# Designing a Minibinder Against a Bradyrhizobium DUF1508 Domain-Containing Protein, One Change at a Time

Target, a DUF1508 domain-containing protein from Bradyrhizobium: MTSSPNDHFVVTYQQGERPDRWSWEIRRRSKPLGIKMTGDGYQSDSAARFAGKQALADFLAELSKEEKLPRK
Starting binder, an 88-residue minibinder: SSEIEKELRALYRVFQKMLESAFELAKKAESEGEKKEAQIALANNEKNKEQFVKEVEESGIESEEIKAHAQEMKDGVEELRAIVKAKQ

In silico complex, binder last:
């Protein structure tokens, strides 16, 4: 099992004590990300999780493209 | 620095996709709920821009491409803000 696809993951959390305001954040297991990818304003945990997973998938796809591109 | 540049370029592309989605939301917003979604999308994209610009500045990266990306993030968010405000 490679750890690269699982090195990044989505967490969700409520904003303060507002039960219908949720956020997602992408984190990295190996070391903290320099830039935090986040989203706010979702009405449920499920909505935030869905959006965060889409953003993670997009990020991993773009990162994979960068690993394959030659740069000087 | 090469790894950081790769991450920033990948992140820029994701942030641009999010910005493009926000443009579509804002341009098509008609109901009060849709207008609220556009306001939320604007706030999220403002946060994306702030973090991207901050990381480029703190990284010390000299790449003209990445510096242009930072400026493009600033310009794109301002354009989105104008569209969202026009719907109010």
């Amino acid at each position: 099992m490679t750890s690269s696809p699982n090195d990044h993951f989505v967490v969700t959390y409520q904003q303060g004590e507002r039960p219908d305001r949720w956020s997602w954040e992408i984190r990295r297991r190996s070391k903290p990300l320099g830039i935090k990818m986040t989203g706010d304003g979702y009405q449920s945990d499920s909505a935030a999780r869905f959006a965060g997973k889409q953003a993670l998938a997009d990020f991993l796809a773009e990162l994979s493209k960068e690993e394959k591109l030659p740069r000087k | 620095s090469s790894e950081i540049e790769k991450e920033l370029r990948a992140l820029y592309r994701v942030f641009q996709k999010m910005l493009e989605s926000a443009f579509e939301l804002a341009k098509k917003a008609e109901s009060e709920g849709e207008k609220k979604e556009a306001q939320i999308a604007l706030a999220n994209n403002e946060k994306n821009k702030e973090q991207f610009v901050k990381e480029v500045e703190e990284s010390g990266i000299e790449s003209e491409e990445i510096k242009a990306h930072a400026q493009e993030m600033k310009d794109g968010v301002e354009e989105l803000r104008a569209i969202v405000k026009a719907k109010q």

The structures are computed models, and every effect on binding described here is a computed score's estimate, not a laboratory result.

The target site combines three surfaces. A helix offers the acidic residues Asp58, Glu62, Glu66 and Glu67 beside the greasy Phe59 and Leu63. A loop supplies Gly34, Ile35, Lys36 and Met37, and neighboring strands add Arg28 and the stretch from Thr38 to Gly41. Arg71 lies near the chain's end.

The binder covers this site mostly with helix 1. Its Leu8, Ala10, Leu11, Val14 and Phe15 meet greasy target residues, while Lys6, Arg9, Arg13 and Lys17 pair with target acids. Helix 2 adds Asn44, Gln51 and Glu55, and helix 3 adds Glu65. Each mutant below is compared with the current lead, which at first is the starting binder.

## 1. Q51F + E65R

The first mutant changes Gln51 on helix 2 to Phe and Glu65 on helix 3 to Arg. Together these changes are expected to reduce affinity sharply, so the starting binder remains the current lead. Gln51 touches target Ile35 and Lys36 and hydrogen-bonds to the Lys36 backbone; Phe51 keeps only the Lys36 contact. Glu65 forms a salt bridge with target Arg71, which Arg65 cannot do. The likely reason is lost polar pairing, though the two changes are not separated.

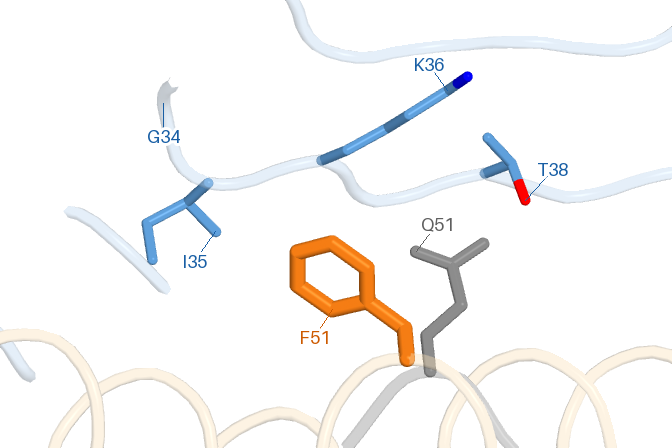
Close-up of Q51F, with the old side chain in gray, the new one in orange, and target residues Gly34, Ile35, Lys36 and Thr38 in blue. Dashes in these pictures mark polar contacts in a single prediction; the text follows the consensus of the predictions, so the two can differ.

## 2. R9K + E65Y

Here Arg9 on helix 1 becomes Lys and Glu65 on helix 3 becomes Tyr. The pair is predicted to be strongly deleterious, and the current lead stays as it was. Arg9 touches target Glu66 and Arg71 and has a salt bridge with Glu66; Lys9 keeps contact with Glu66 alone. Tyr65 finds no steady partner, and binder Lys6 also loses its salt bridge with Glu67. A plausible reason is the loss of charge pairing, including the one between Glu65 and Arg71.

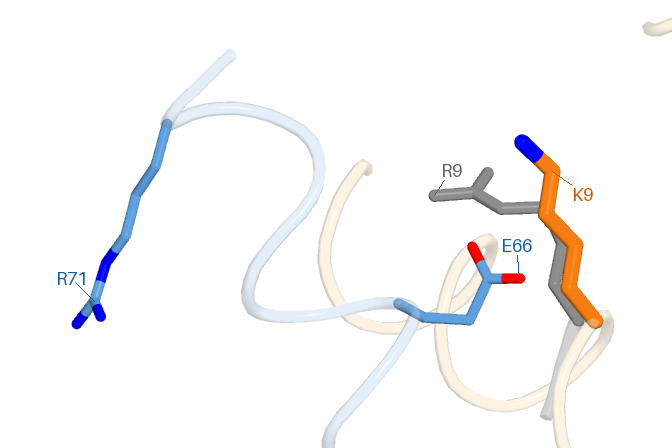
Close-up of R9K beside target residues Glu66 and Arg71.

## 3. E7Q + Q51N

This mutant changes Glu7 on helix 1 to Gln and Gln51 on helix 2 to Asn. It is expected to enhance affinity and becomes the current lead. Glu7 has a salt bridge with target Arg28, whereas Gln7 only grazes Arg28, Ile35, Phe59 and Leu63. Asn51 retains the hydrogen bond to the Lys36 backbone and the contact with Lys36, but not the one with Ile35. These contacts do not explain the gain, and neither change can claim it alone.

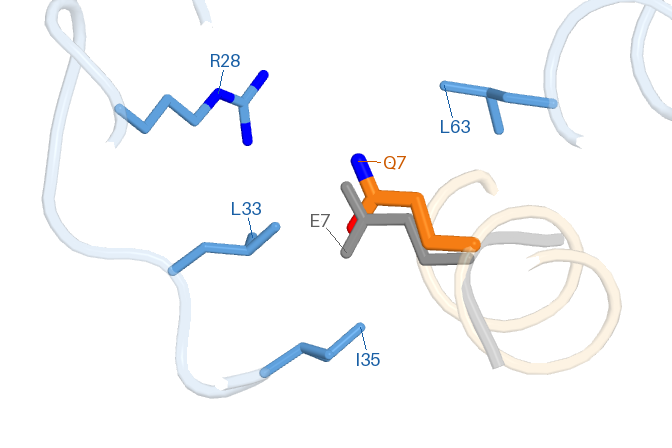
Close-up of E7Q near target residues Arg28, Leu33, Ile35 and Leu63.

## 4. F15H

Phe15, on helix 1, becomes His. This single change is predicted to be deleterious, so the current lead carries on. Phe15 lies lightly against target Lys36 and Met37, while His15 makes a firmer contact with Met37. The contact list therefore shows no obvious loss; one inference is that a more polar ring suits greasy Met37 less well than Phe does.

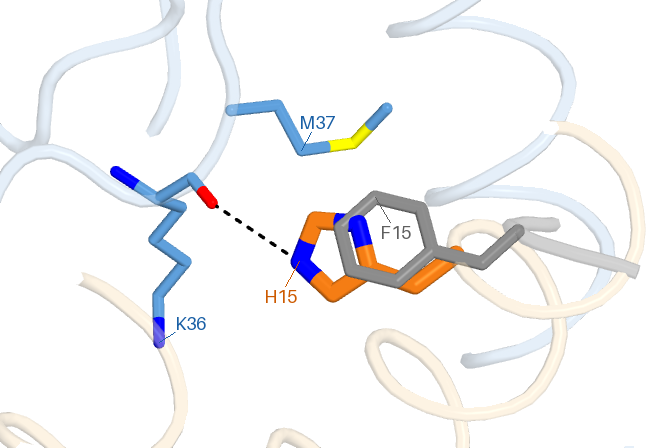
Close-up of F15H against target residues Lys36 and Met37.

## 5. R13K + E46S

Arg13 on helix 1 becomes Lys, and Glu46 on helix 2 becomes Ser. The mutant is expected to reduce affinity and is not carried forward. Arg13 has salt bridges with target Glu62 and Glu66; Lys13 keeps only the one with Glu66, while still touching Glu62. Position 46 has no steady target contact either way. Elsewhere, Val14, Ile40 and Asn48 gain contacts, but Asn51 loses its hydrogen bond to the Lys36 backbone and Lys6 its contact with Glu66. The weaker polar network may outweigh the gains.

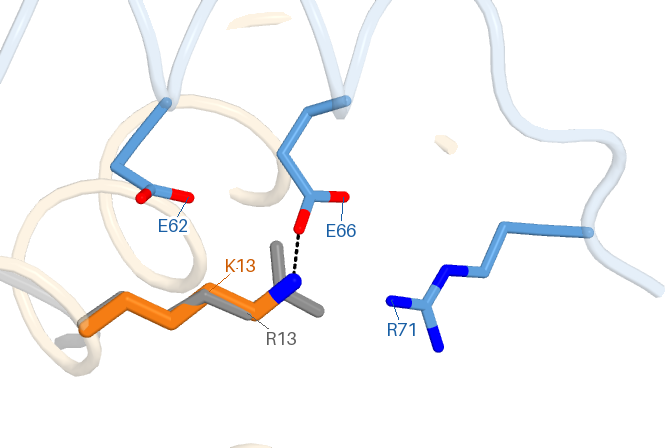
Close-up of R13K with target residues Glu62, Glu66 and Arg71.

## 6. Q7E + K27R

This mutant returns position 7 on helix 1 to Glu and changes Lys27, also on helix 1, to Arg. The combination is predicted to be neutral, so the current lead is kept. Glu7 regains its salt bridge with target Arg28, in place of the light touches made by Gln7. Residue 27 has no steady target contact before or after. The restored pairing apparently brings little net benefit, perhaps because polar Gln7 already suits this spot.

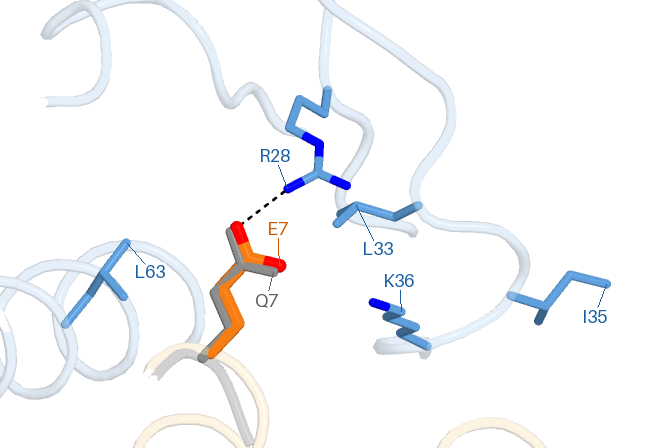
Close-up of Q7E around target residues Arg28, Leu33, Ile35, Lys36 and Leu63.

## 7. S1T + E55D

Ser1, in the loop before helix 1, becomes Thr, and Glu55 on helix 2 becomes Asp. These changes are predicted to be tolerated, without improving on the current lead, which stays. Thr1 shifts from a light touch on target Arg71 to one on Lys72. Glu55 lies against Gly34 and Ile35; the shorter Asp55 keeps Ile35 and hydrogen-bonds to the Lys36 backbone, but Asn51 loses its own bond there. That apparent trade fits the flat outcome.

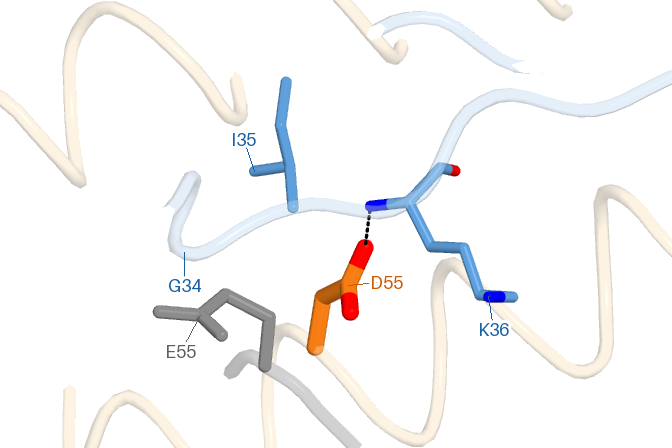
Close-up of E55D near target residues Gly34, Ile35 and Lys36.

## 8. S1E + R9K

Ser1 becomes Glu, and Arg9 on helix 1 becomes Lys. The mutant is predicted to be damaging, leaving the current lead in place. Glu1 has no steady target contact. Lys9 still touches target Glu66 but loses the salt bridge with it and the contact with Arg71. Leu11 also gives up Phe59, and Glu65 its salt bridge with Arg71. As the charge is unchanged at position 9, the smaller reach of Lys is a reasonable suspect, though S1E is not ruled out.

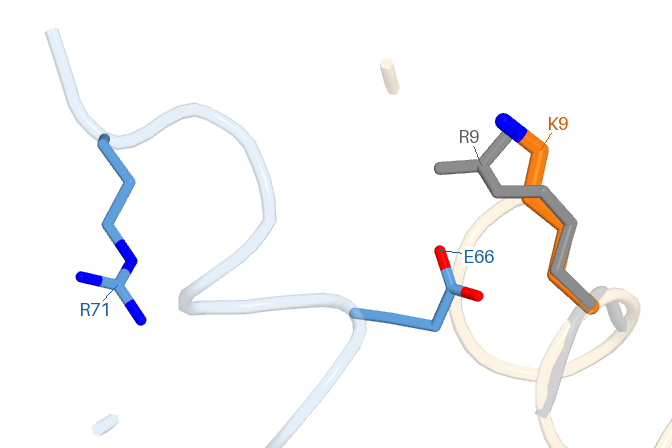
Close-up of R9K in this mutant, with target residues Glu66 and Arg71.

## 9. E3F + K47R

Glu3 on helix 1 becomes Phe, and Lys47 on helix 2 becomes Arg. Together they are expected to reduce affinity, and the current lead is unchanged. Glu3 sits close to target Glu67, a like-charge clash that Phe3 removes, but Phe3 gains no steady contact of its own. Arg47 only brushes Thr38 and Asp40, much as Lys47 brushes Thr38. Leu11 loses its contact with Phe59. A greasy ring without a greasy partner may be part of the cost.

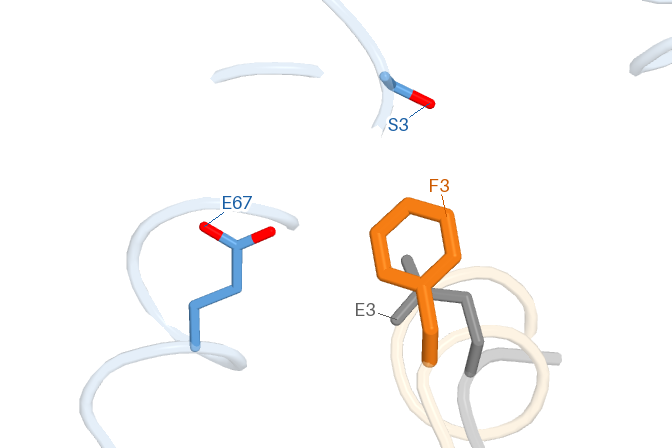
Close-up of E3F, drawn with target residues Ser3 and Glu67.

## 10. K6R + R13Y

Two helix 1 residues change: Lys6 to Arg and Arg13 to Tyr. The pair is predicted to be deleterious, so the current lead remains. Arg6 touches target Glu67 as well as Glu66, which Lys6 already contacts. Tyr13 still rests against Glu62 but gives up the salt bridges from Arg13 to Glu62 and Glu66. Losing a positive charge beside two acids is the likely weakness, and the added contact at position 6 does not make up for it.

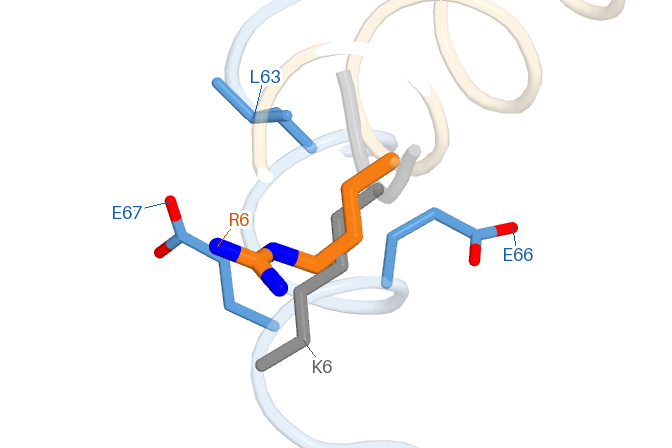
Close-up of K6R against target residues Leu63, Glu66 and Glu67.

## 11. L8R + R9E

Neighboring helix 1 residues change here, Leu8 to Arg and Arg9 to Glu. The mutant is predicted to be neutral, and the current lead is retained. Leu8 sits against target Ile35, which Arg8 only grazes. Glu9 stays against Glu66, now with like charges close together, and loses Arg71. Arg13 also loses its salt bridges with Glu62 and Glu66. Lys6 gains Glu67 and Phe15 gains Ile35, but the contacts do not fully explain why so many losses cost so little.

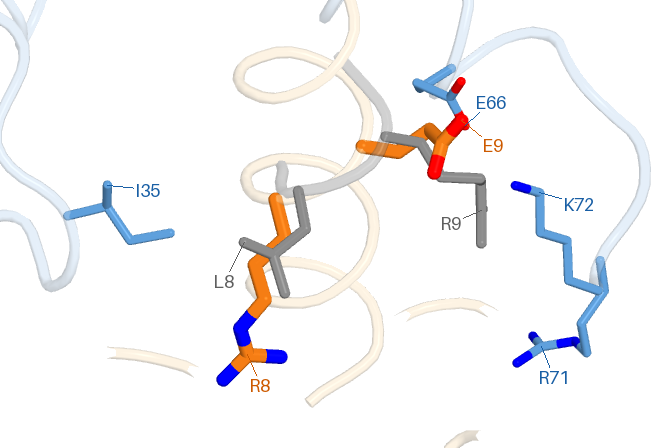
Close-up of L8R and R9E with target residues Ile35, Glu66, Arg71 and Lys72.

## 12. R9Q + K47R

Arg9 on helix 1 becomes Gln, and Lys47 on helix 2 becomes Arg. These changes are expected to reduce affinity; the current lead holds its place. Gln9 keeps contact with target Glu66 but not the salt bridge, nor the contact with Arg71. Arg13 loses its salt bridges with Glu62 and Glu66, while Lys6 gains Glu67 and Val14 gains Met37. Arg47 again only brushes Thr38 and Asp40. The loss of positive charge at position 9 is a plausible contributor.

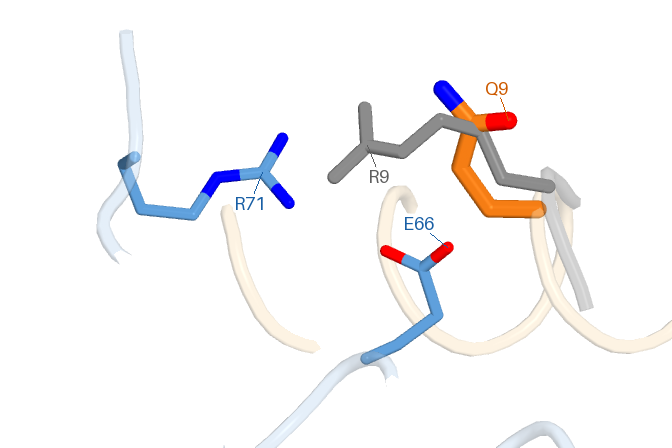
Close-up of R9Q beside target residues Glu66 and Arg71.

## 13. L11F + R13Y

On helix 1, Leu11 becomes Phe and Arg13 becomes Tyr. The outcome is predicted to be neutral, so the current lead stays. Leu11 meets target Ile35, Met37 and Phe59; Phe11 trades Phe59 for Lys36. Tyr13 keeps Glu62 without the salt bridges to Glu62 and Glu66. Val14 and Met18 both gain Met37, while Asn44 loses its hydrogen bond to the Asp40 backbone. Added greasy contact may offset the lost polar pairing.

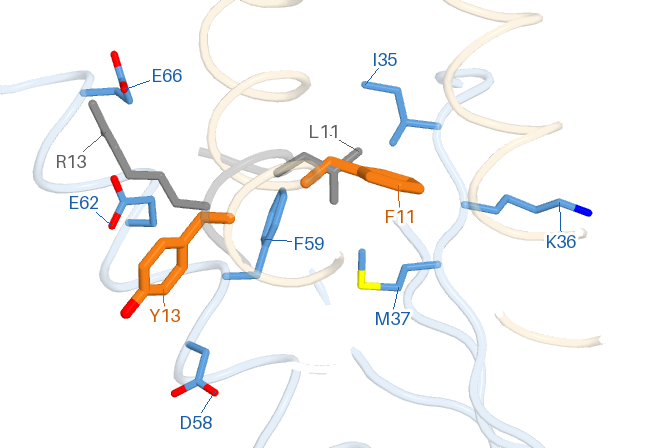
Close-up of L11F and R13Y among target residues Ile35, Lys36, Met37, Asp58, Phe59, Glu62 and Glu66.

## 14. K17I + N44T

Lys17 on helix 1 becomes Ile, and Asn44 on helix 2 becomes Thr. The mutant is predicted to be damaging and is set aside in favor of the current lead. Lys17 has a salt bridge with target Glu62, but Ile17 has no steady contact. Thr44 touches Thr38 and Gly39, yet loses the hydrogen bond from Asn44 to the Asp40 backbone. Both changes remove a polar partnership, a likely reason that cannot be assigned to either one.

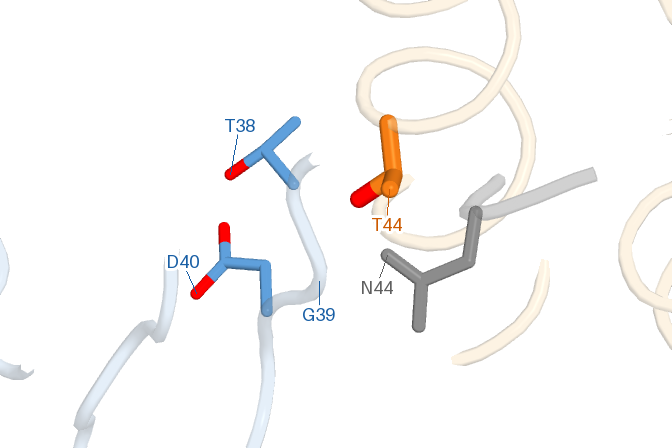
Close-up of N44T with target residues Thr38, Gly39 and Asp40.

## 15. E55A

Glu55, on helix 2, becomes Ala. This lone change is predicted to be beneficial, and the mutant becomes the current lead. Glu55 lies against target Gly34 and Ile35, while Ala55 only grazes them. Contact is lost, so the gain must come from elsewhere; one inference is that an acid with no salt-bridge partner sits poorly beside greasy Ile35. The neutral result for the mutant carrying E55D, which keeps the charge, is consistent with this.

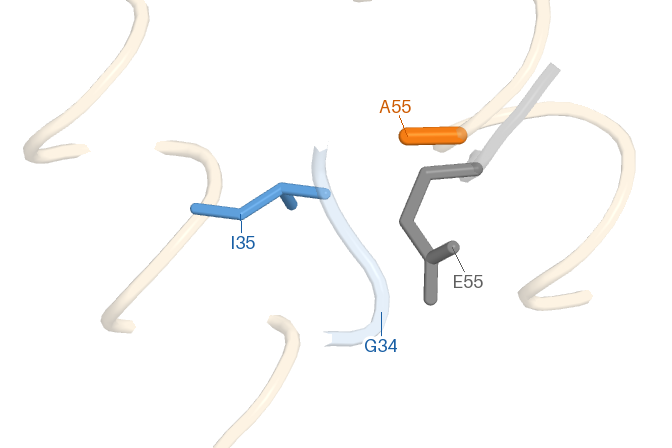
Close-up of E55A near target residues Gly34 and Ile35.

## 16. K6L + L11A

Two more helix 1 residues change, Lys6 to Leu and Leu11 to Ala. The pair is predicted to be advantageous and is carried forward as the current lead. Leu6 keeps contact with target Glu66 but loses the salt bridge with Glu67. Ala11 keeps Ile35 and gives up Met37 and Phe59. Meanwhile, Gln7 gains contact with Leu33 and a hydrogen bond to the Gly34 backbone. Those gains may compensate, though the two changes are not separated.

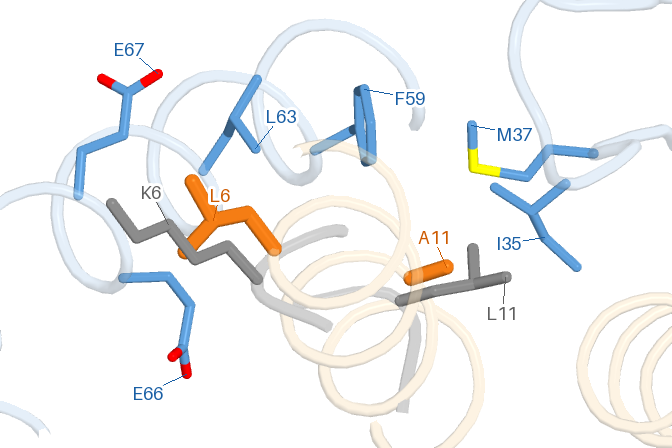
Close-up of K6L and L11A around target residues Ile35, Met37, Phe59, Leu63, Glu66 and Glu67.

## 17. K17R + E37R

Lys17 on helix 1 and Glu37 on helix 2 both become Arg. The mutant is predicted to be tolerated but no better, so the current lead is not replaced. Lys17 only brushes target Asp58 and Glu62, whereas Arg17 forms salt bridges with both. Residue 37 has no steady target contact in either form. Position 17 keeps its positive charge, which may be why little changes overall.

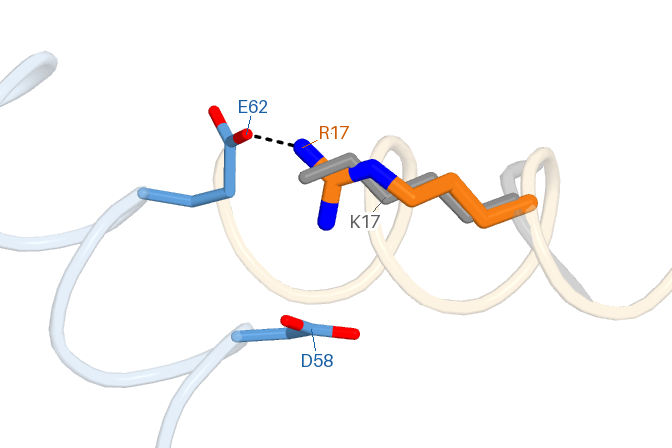
Close-up of K17R with target residues Asp58 and Glu62.

## The final design

The best design is the mutant from K6L + L11A, which also carries E7Q, Q51N and E55A. Its affinity is predicted to be far better than the starting binder's, and its modelled interface is confident.

Final binder: SSEIELQLRAAYRVFQKMLESAFELAKKAESEGEKKEAQIALANNEKNKENFVKAVEESGIESEEIKAHAQEMKDGVEELRAIVKAKQ

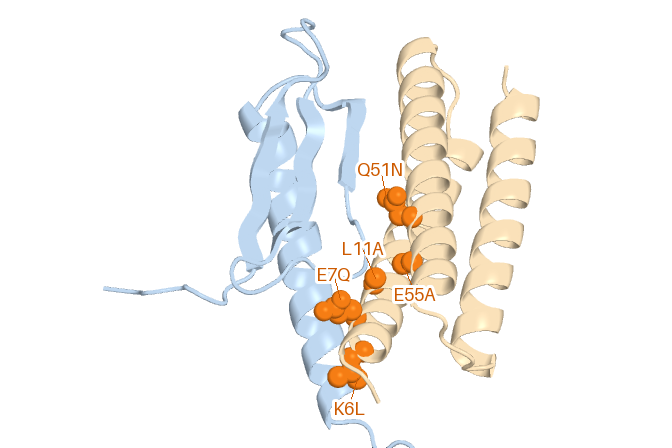
The whole final complex, with the target in pale blue, the binder in pale orange, and the side chains that differ from the start as orange spheres.

## What this target wants from a binder

The predictions favor a helix 1 that sets small or greasy side chains against Ile35, Met37, Phe59 and Leu63. Ala10, Val14 and Phe15 serve this role, and F15H, tested alone, argues for keeping Phe15. Position 11 accepts Ala in the final design, so bulk is not essential there.

Facing Glu62 and Glu66, Arg is the safer choice at positions 9 and 13. Most mutants that replace either one are predicted to be worse, but two are neutral, and none isolates the position. Position 17 also seems to prefer a positive charge, while position 6 can be Leu.

On helix 2, a small polar residue at 51 can reach the Lys36 backbone, and Asn44 does the same for Asp40. Position 55 favors small, uncharged Ala, the clearest gain because it was tested alone. On helix 3, Glu65 pairs with Arg71, and both mutants that replace it fare much worse, though each carries a second change.

What to avoid, then, is a bulky ring at 51, an unpaired acid beside Ile35, and the loss of Glu65. A longer contact list is not a reliable guide either: E55A gives up contact and is still predicted to bind better.